Client: How can a nanobody grip a patch that mixes greasy side chains, acidic groups and exposed backbone? The target is a Bacillaceae phosphoesterase: MRVIVVSDTHLPKGRRVLPEKLIRDIQTCQLVIHCGDFHTIETFERMKLYADLLAVYGNVDDSQIVEVLSFKEIVELEGVKVGVTHGHGKGKTTLKRVMDLFTNQDVDLVLFGHSHIPFHEKINGKTYFNPGSPTDKRREKYFSYGILTIQDNLFTIRHEWIEE

The starting nanobody, our first reference, is: QVQLQESGGGLVQAGGSLRLSCAASRSLFGVYAMNWYRQPPGMQRELVATISSRGSTDYADSVKGRFTISRDRARNTVYLQMNSLKPEDTGVYYCNARAYRRVSAPDNDYWGQGTQVTVSS

The predicted pose of the binder on its target:
């Protein structure tokens, strides 16, 4: 099972478009997981044209997105339990807020966004992964997204880096 | 709350055609397979056709070459084109969605209300 992990796309802000490499990967995957910040309902509906989609809302998402999506999600994918949240809120760092949501949850992998900072670490038996942003890297060296592969209750996850 | 809504059923003569539609709610997402089932009179419900997230299709032997399942992502709708209909195709046709198990969605198996198809000889 091949899953594309994406976050913080913020479309159609300015003249931003999804990178060609990302579109090709989405068209060949089984599932897209979006960790929030589509910006508009139109962007959410466009993503659904490419692939089946699991998502949570982020802090800049419009009310139509918030009406159909959750703040937090837990999903089982071929025996792997995956937690998903955007990571927005008050106080502490993004990672600390995300860990507070999932420390006592039965999940193997935690996907989050919000910071636009690629992150990949195993902490207390759980893997925490932020795909970065494919369209708004801020101060990061590269635009990025994630590739998650699941087989036989095991997973691998990695960043896919996009040069301009 | 209605998640799947079938339409397009009716009465048709043998050899005729019908197109069934299944409209999915915008709130129904994370679906990895869409299916059509049918229940013939006095019989158990049986799988007719399936379409996967990548568009791969499969059919019951009794309908191969006559029925076609397709998906329109823009309309959030799945279709069953039924050609060369036979009296044996009579029954209630149900749309079914299989979703990834999620905390926010206690069910991962969704059914429509069904639509009647009657094929007269």
């Amino acid at each position: 099972m091949r899953v594309i992990v994406v976050s913080d796309t913020h479309l159609p802000k300015g003249r931003r478009v999804l990178p060609e490499k990302l579109i090709r990967d989405i068209q060949t995957c089984q599932l897209v997981i979006h960790c929030g910040d589509f910006h508009t309902i139109e962007t959410f509906e466009r993503m659904k044209l490419y692939a089946d989609l699991l998502a949570v809302y982020g802090n800049v998402d419009d009310s139509q997105i918030v009406e159909v999506l959750s703040f937090k999600e837990i999903v089982e994918l071929e025996g792997v339990k995956v937690g998903v949240t955007h990571g927005h809120g008050k106080g502490k760092t993004t990672l600390k807020r995300v860990m507070d949501l999932f420390t006592n949850q039965d999940v193997d992998l935690v996907l989050f966004g919000h910071s636009h900072i690629p992150f990949h670490e195993k902490i207390n038996g759980k893997t925490y992964f932020n795909p970065g942003s494919p369209t708004d890297k801020r101060r990061e060296k590269y635009f990025s997204y994630g590739i998650l592969t699941i087989q036989d209750n095991l997973f691998t996850i990695r960043h896919e880096w996009i040069e301009e | 709350q209605v998640q799947l809504q079938e339409s397009g059923g009716g009465l048709v003569q043998a050899g005729g055609s019908l197109r069934l539609s299944c409209a999915a709610s915008r709130s129904l997402f994370g679906v990895y397979a869409m299916n059509w089932y049918r229940q013939p009179p006095g019989m158990q419900r049986e799988l007719v056709a399936t379409i996967s997230s990548r568009g791969s299709t499969d059919y019951a032997d009794s309908v191969k070459g006559r029925f076609t399942i397709s998906r329109d992502r823009a309309r959030n709708t799945v279709y069953l084109q039924m050609n060369s209909l036979k009296p044996e195709d009579t029954g209630v046709y149900y749309c079914n969605a299989r979703a990834y198990r999620r905390v926010s969605a206690p069910d991962n198996d969704y059914w429509g209300q069904g639509t009647q198809v009657t094929v007269s000889s």

Consultant: It has to cover the greasy parts while giving the polar groups partners. All structures and binding effects here are computed predictions, not measurements. Numbering runs sequentially along each chain, not by an antibody scheme.

The binder's F29 in CDR1 rests on target L54 and L69, and its Y100 in CDR3 covers a hydrophobic cluster including M1, L31 and L77. Framework R71 and R73 form salt bridges with target D52.

Client: Explain briefly how V103I in CDR3 changes binding.

Consultant: It sharply erodes predicted binding. Binder V103 lies against target I74, their backbones hydrogen-bonded. Isoleucine adds just one carbon, yet the mutant has no reliable docking position, and the contacts don't say why.

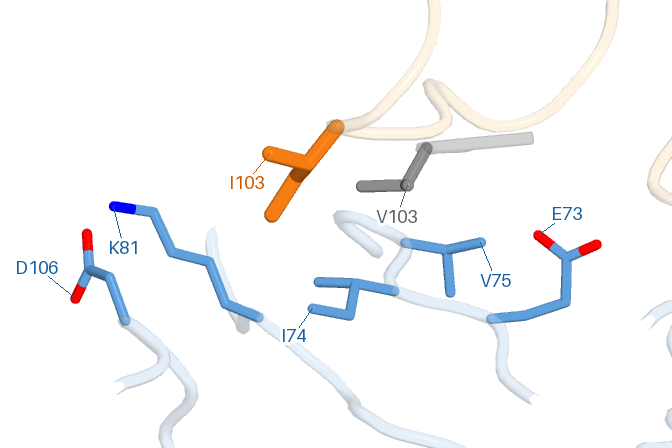
V103I near target E73, I74 and V75, with the old side chain gray, the new one orange and target residues blue. In every panel, a dashed line is a polar contact in that particular model; a bond that most other predictions lack is treated as absent in the text.

Client: Is S27T+V103I harmful or helpful?

Consultant: Very harmful, in the model. Binder S27 in CDR1 has no lasting target contact, and adding threonine there still leaves the I103 mutant without a dependable pose.

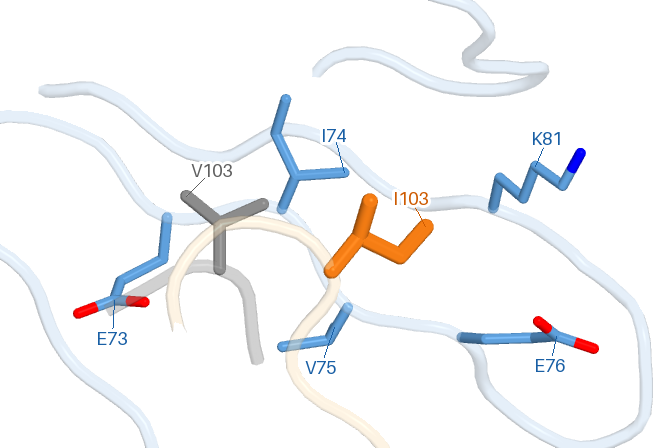
The V103I swap of this pair, near target E73, I74 and V75.

Client: How would Y32R+V103I change engagement?

Consultant: It strengthens predicted engagement, and becomes the reference. Binder Y32 in CDR1 only grazes target D52, and R32 has no steady partner. I103 keeps valine's contacts with I74. Elsewhere, binder S27 gains a hydrogen bond to target K48 and binder S53 one to D52, while Y100 leaves target L54 and S104 loses its backbone bond to E73.

Since V103I alone fares badly, R32 appears to make the difference, perhaps through a charge that suits the acidic neighbourhood. No direct contact explains it.

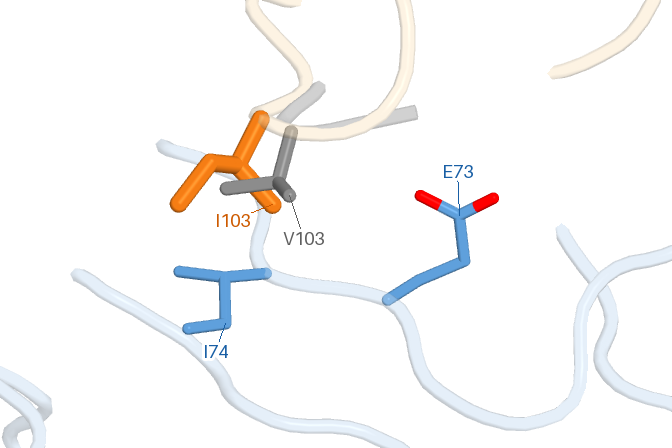
V103I beside target E73 and I74.

Client: Does V31A bring stronger predicted binding than the reference?

Consultant: No, it weakens greatly. Binder V31 in CDR1 merely brushes target D52, yet with alanine the complex is no longer placed confidently. Valine may support the loop's shape.

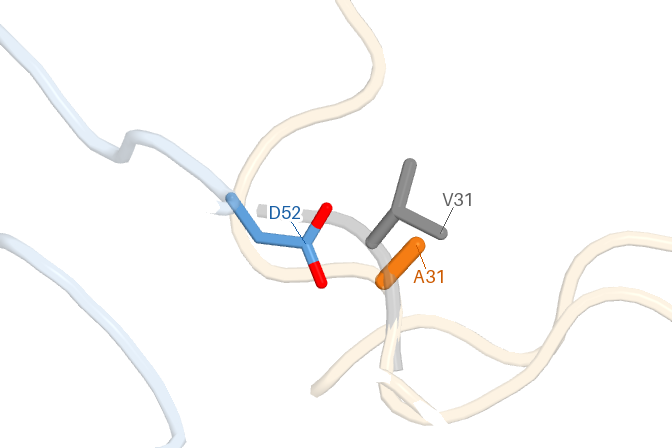
V31A near target D52.

Client: How does S53D alter recognition?

Consultant: Predicted recognition worsens badly. Binder S53 in CDR2 touches target Q30 and hydrogen-bonds to D52. Aspartate puts a negative charge beside D52, where repulsion is likely. CDR1 contacts shift too: R26 gains a salt bridge to target E45, but S27 loses K48 and F29 loses F44.

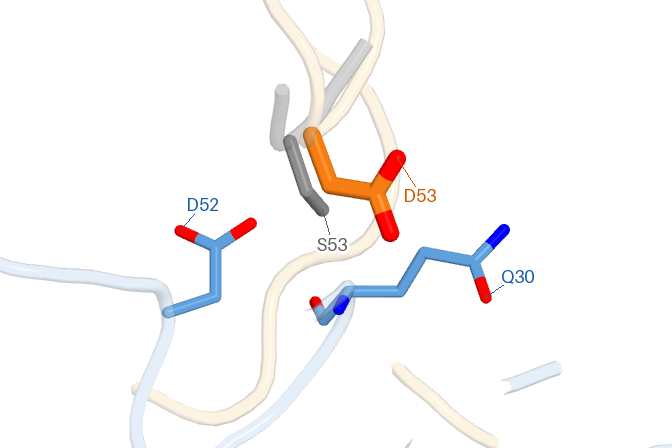
S53D with target Q30 and D52.

Client: Predict the consequence of R102F.

Consultant: Probably much weaker engagement. Binder R102 in CDR3 leans on target L54 and V75 and forms a salt bridge with E73. Phenylalanine offers greasy surface but no charge, and no convincing pose emerges.

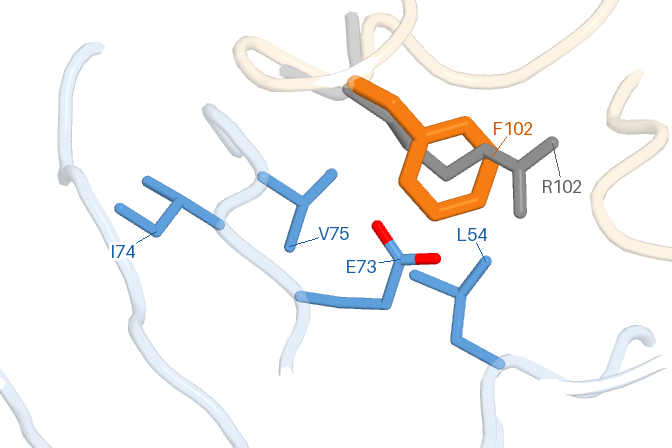
R102F among target L54, E73, I74 and V75.

Client: What does G30S+R54I do to binding?

Consultant: It erodes modelled binding severely. In CDR1, S30 keeps glycine's backbone bond to target L53 and adds contact with L54. In CDR2, R54 lies along target T28, C29 and Q30, hydrogen-bonding to the T28 backbone; isoleucine retains only Q30. Binder R101 gains a salt bridge to target E76, but R102 slips off L54 and V75, and S53 loses its bond to D52. Neither swap can be blamed alone.

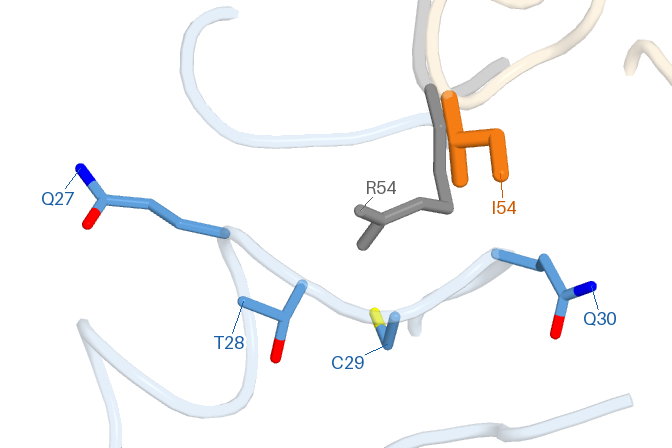
R54I beside target T28, C29 and Q30.

Client: Does L28F+R101S help or harm the complex?

Consultant: The prediction is serious harm, with no trustworthy pose. Binder L28 in CDR1 has no steady target contact, and R101 in CDR3 pairs its backbone with target E76. Serine could make that bond too, so altered loop shape or lost charge may be responsible.

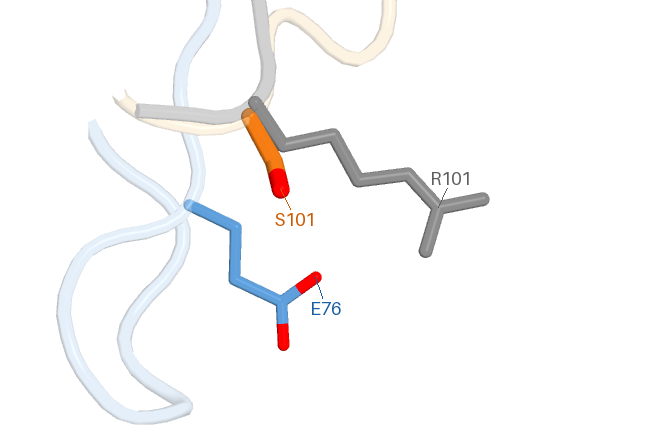
R101S near target E76.

Client: How would R54Y+S104Y change engagement?

Consultant: It should weaken engagement greatly, as the model finds no settled arrangement. The swaps replace binder R54, bonded to the target T28 backbone, and S104 in CDR3, bonded to E73. Rings may fit these polar spots poorly, though their effects can't be separated.

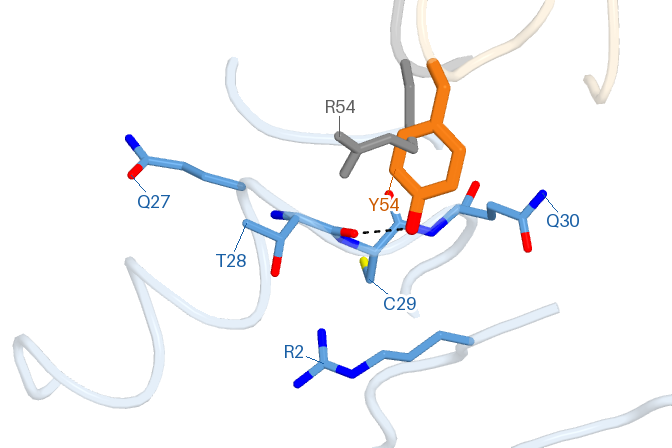
R54Y beside target T28, C29 and Q30.

Client: Is G30W expected to bind more strongly than the reference?

Consultant: No, far more weakly. Binder G30 makes a backbone hydrogen bond with target L53, which tryptophan hardly reaches. Binder S104 also loses its bond to E73, and gains by F29, Y100 and R101 don't compensate. With serine also appearing in a poor mutant, I infer that this close approach favors glycine.

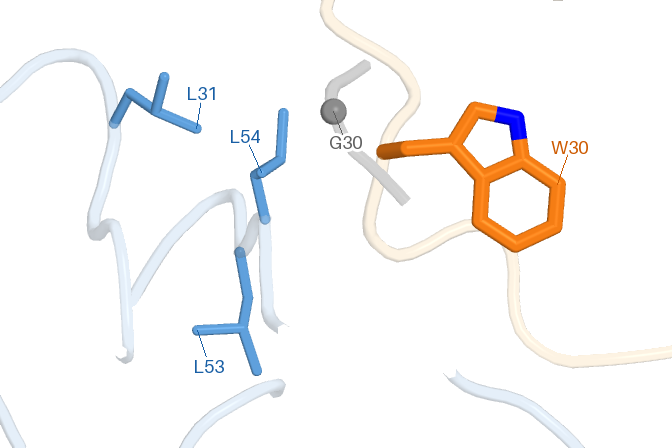
G30W near target L31, L53 and L54.

Client: How does L28M+R101Y alter recognition?

Consultant: Computed recognition is much worse. Binder L28 has no lasting contact to lose, but without a credible pose, R101's backbone pairing with target E76 has no assured replacement. Both mutants at these positions change them together, so either could be the sensitive one.

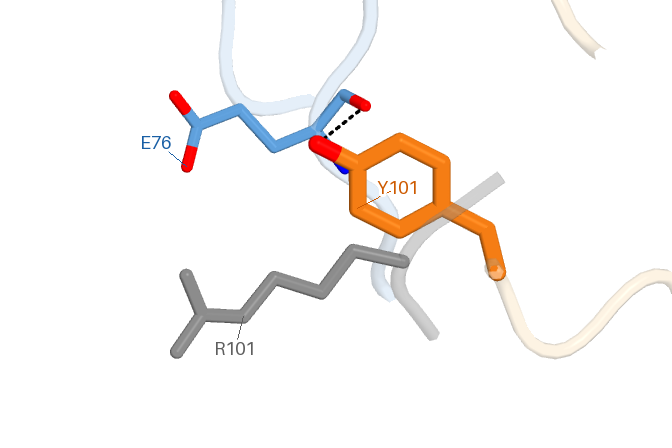
R101Y near target E76.

Client: What do you predict for R102Y?

Consultant: Probably far weaker engagement, with uncertain docking. Tyrosine has a hydroxyl, but like phenylalanine it cannot replace binder R102's salt bridge to target E73. That suggests a need for positive charge on a flexible chain.

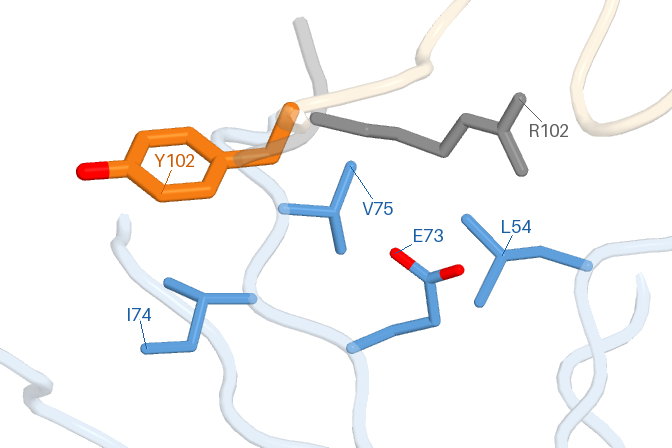
R102Y laid onto the earlier design's pose, near target L54, E73, I74 and V75.

Client: How does I103S change binding?

Consultant: It boosts predicted binding, giving a new reference. Binder S103 preserves isoleucine's backbone pairing and contact with target I74, and its hydroxyl adds a bond to the I74 backbone. S104 regains its backbone bond to E73, although S53 loses its bond to D52 and R102 leaves L54. This strand edge seems to reward hydrogen bonding over greasy bulk.

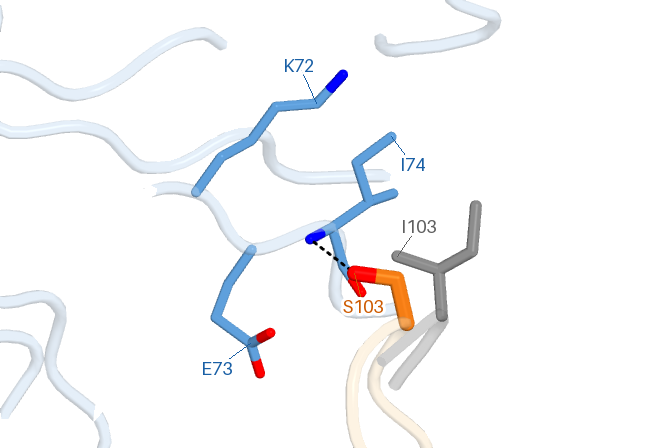
I103S beside target K72, E73 and I74.

Client: Is S27Y harmful or helpful?

Consultant: Helpful, by prediction, and it becomes the reference. Binder S27 hydrogen-bonds to target K48. Tyrosine instead lies against K48 and L53 and bonds to the L53 backbone, so its length plausibly lets it cover nonpolar surface while satisfying a polar group. Binder F29 also gains contact with L53, and binder S53 with Q30.

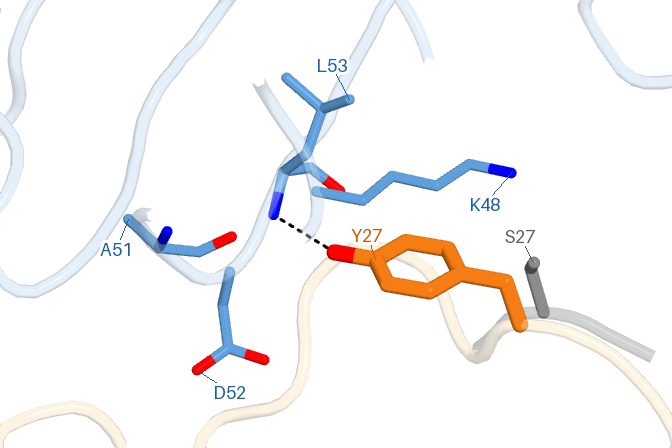
S27Y with target K48, A51, D52 and L53.

Client: How would V31L+S53N change engagement?

Consultant: It greatly weakens modelled engagement, leaving the pose unresolved. Binder V31 only skims target D52, while S53 nestles against Q30 and D52 and bonds to the Q30 backbone. Asparagine may crowd that spot, or leucine may disturb CDR1.

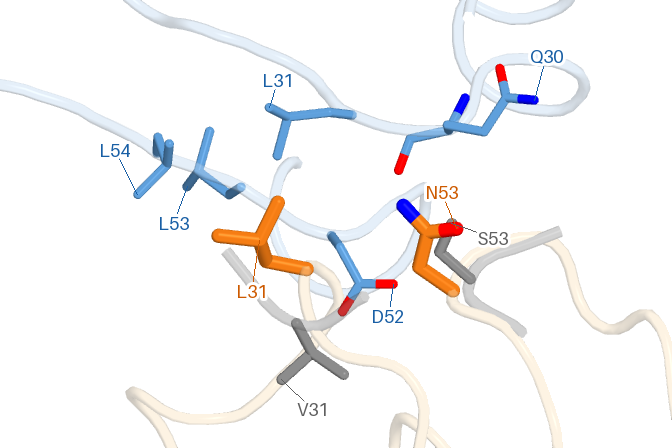
V31L+S53N laid onto the earlier design's pose, near target Q30, D52 and L53.

Client: Does V31I bring stronger predicted binding?

Consultant: No, it roughly matches the reference, which stays. Like valine, binder I31 just grazes target D52. Both branch at the beta carbon, unlike alanine and leucine, which hints that this shape supports the loop.

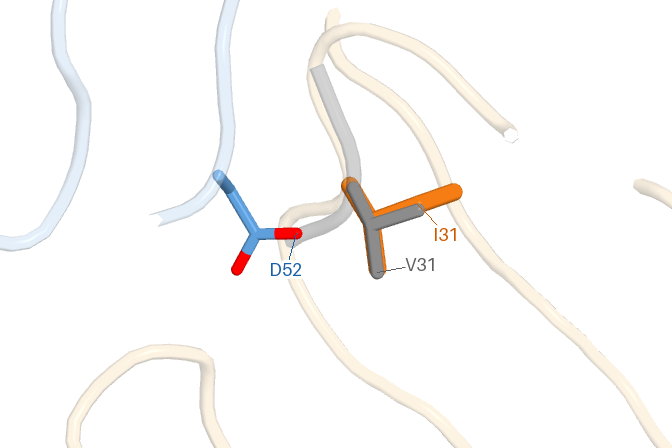
V31I near target D52.

Client: Which design is best overall?

Consultant: The one carrying S27Y+Y32R+V103S. Its modelled interface is confident, and it is predicted to bind far better than the start: QVQLQESGGGLVQAGGSLRLSCAASRYLFGVRAMNWYRQPPGMQRELVATISSRGSTDYADSVKGRFTISRDRARNTVYLQMNSLKPEDTGVYYCNARAYRRSSAPDNDYWGQGTQVTVSS

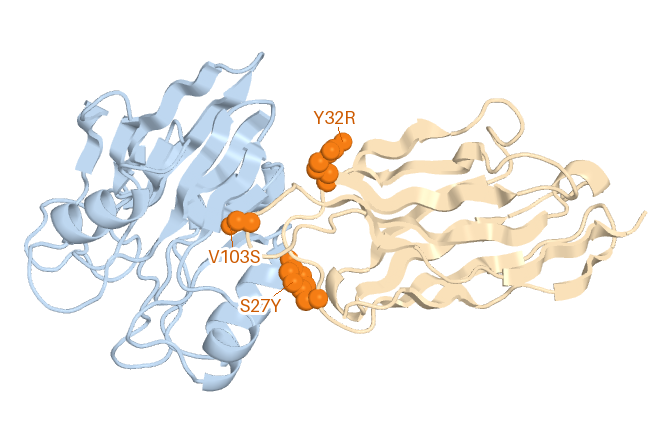
The final complex, target pale blue and binder pale orange, with side chains that differ from the start as orange spheres.

Client: What does this target want from a binder?

Consultant: The predictions favor backbone pairing at two places: binder G30 with target L53, and binder residues 101 and 103 with target E76 and I74. Around these, they favor tyrosine at 27, serines at 53, 103 and 104, and arginine at 102 facing E73. R32 and a beta-branched residue at 31 seem to help indirectly.

Binder F29 and Y100 cover the hydrophobic patches, and R71 and R73 pair with target D52, though none is varied here. L28, R54 and R101 are safest kept, on evidence from paired swaps only. The predictions disfavor negative charge beside D52, bulk at binder position 30, alanine at 31 and aromatic rings at 102.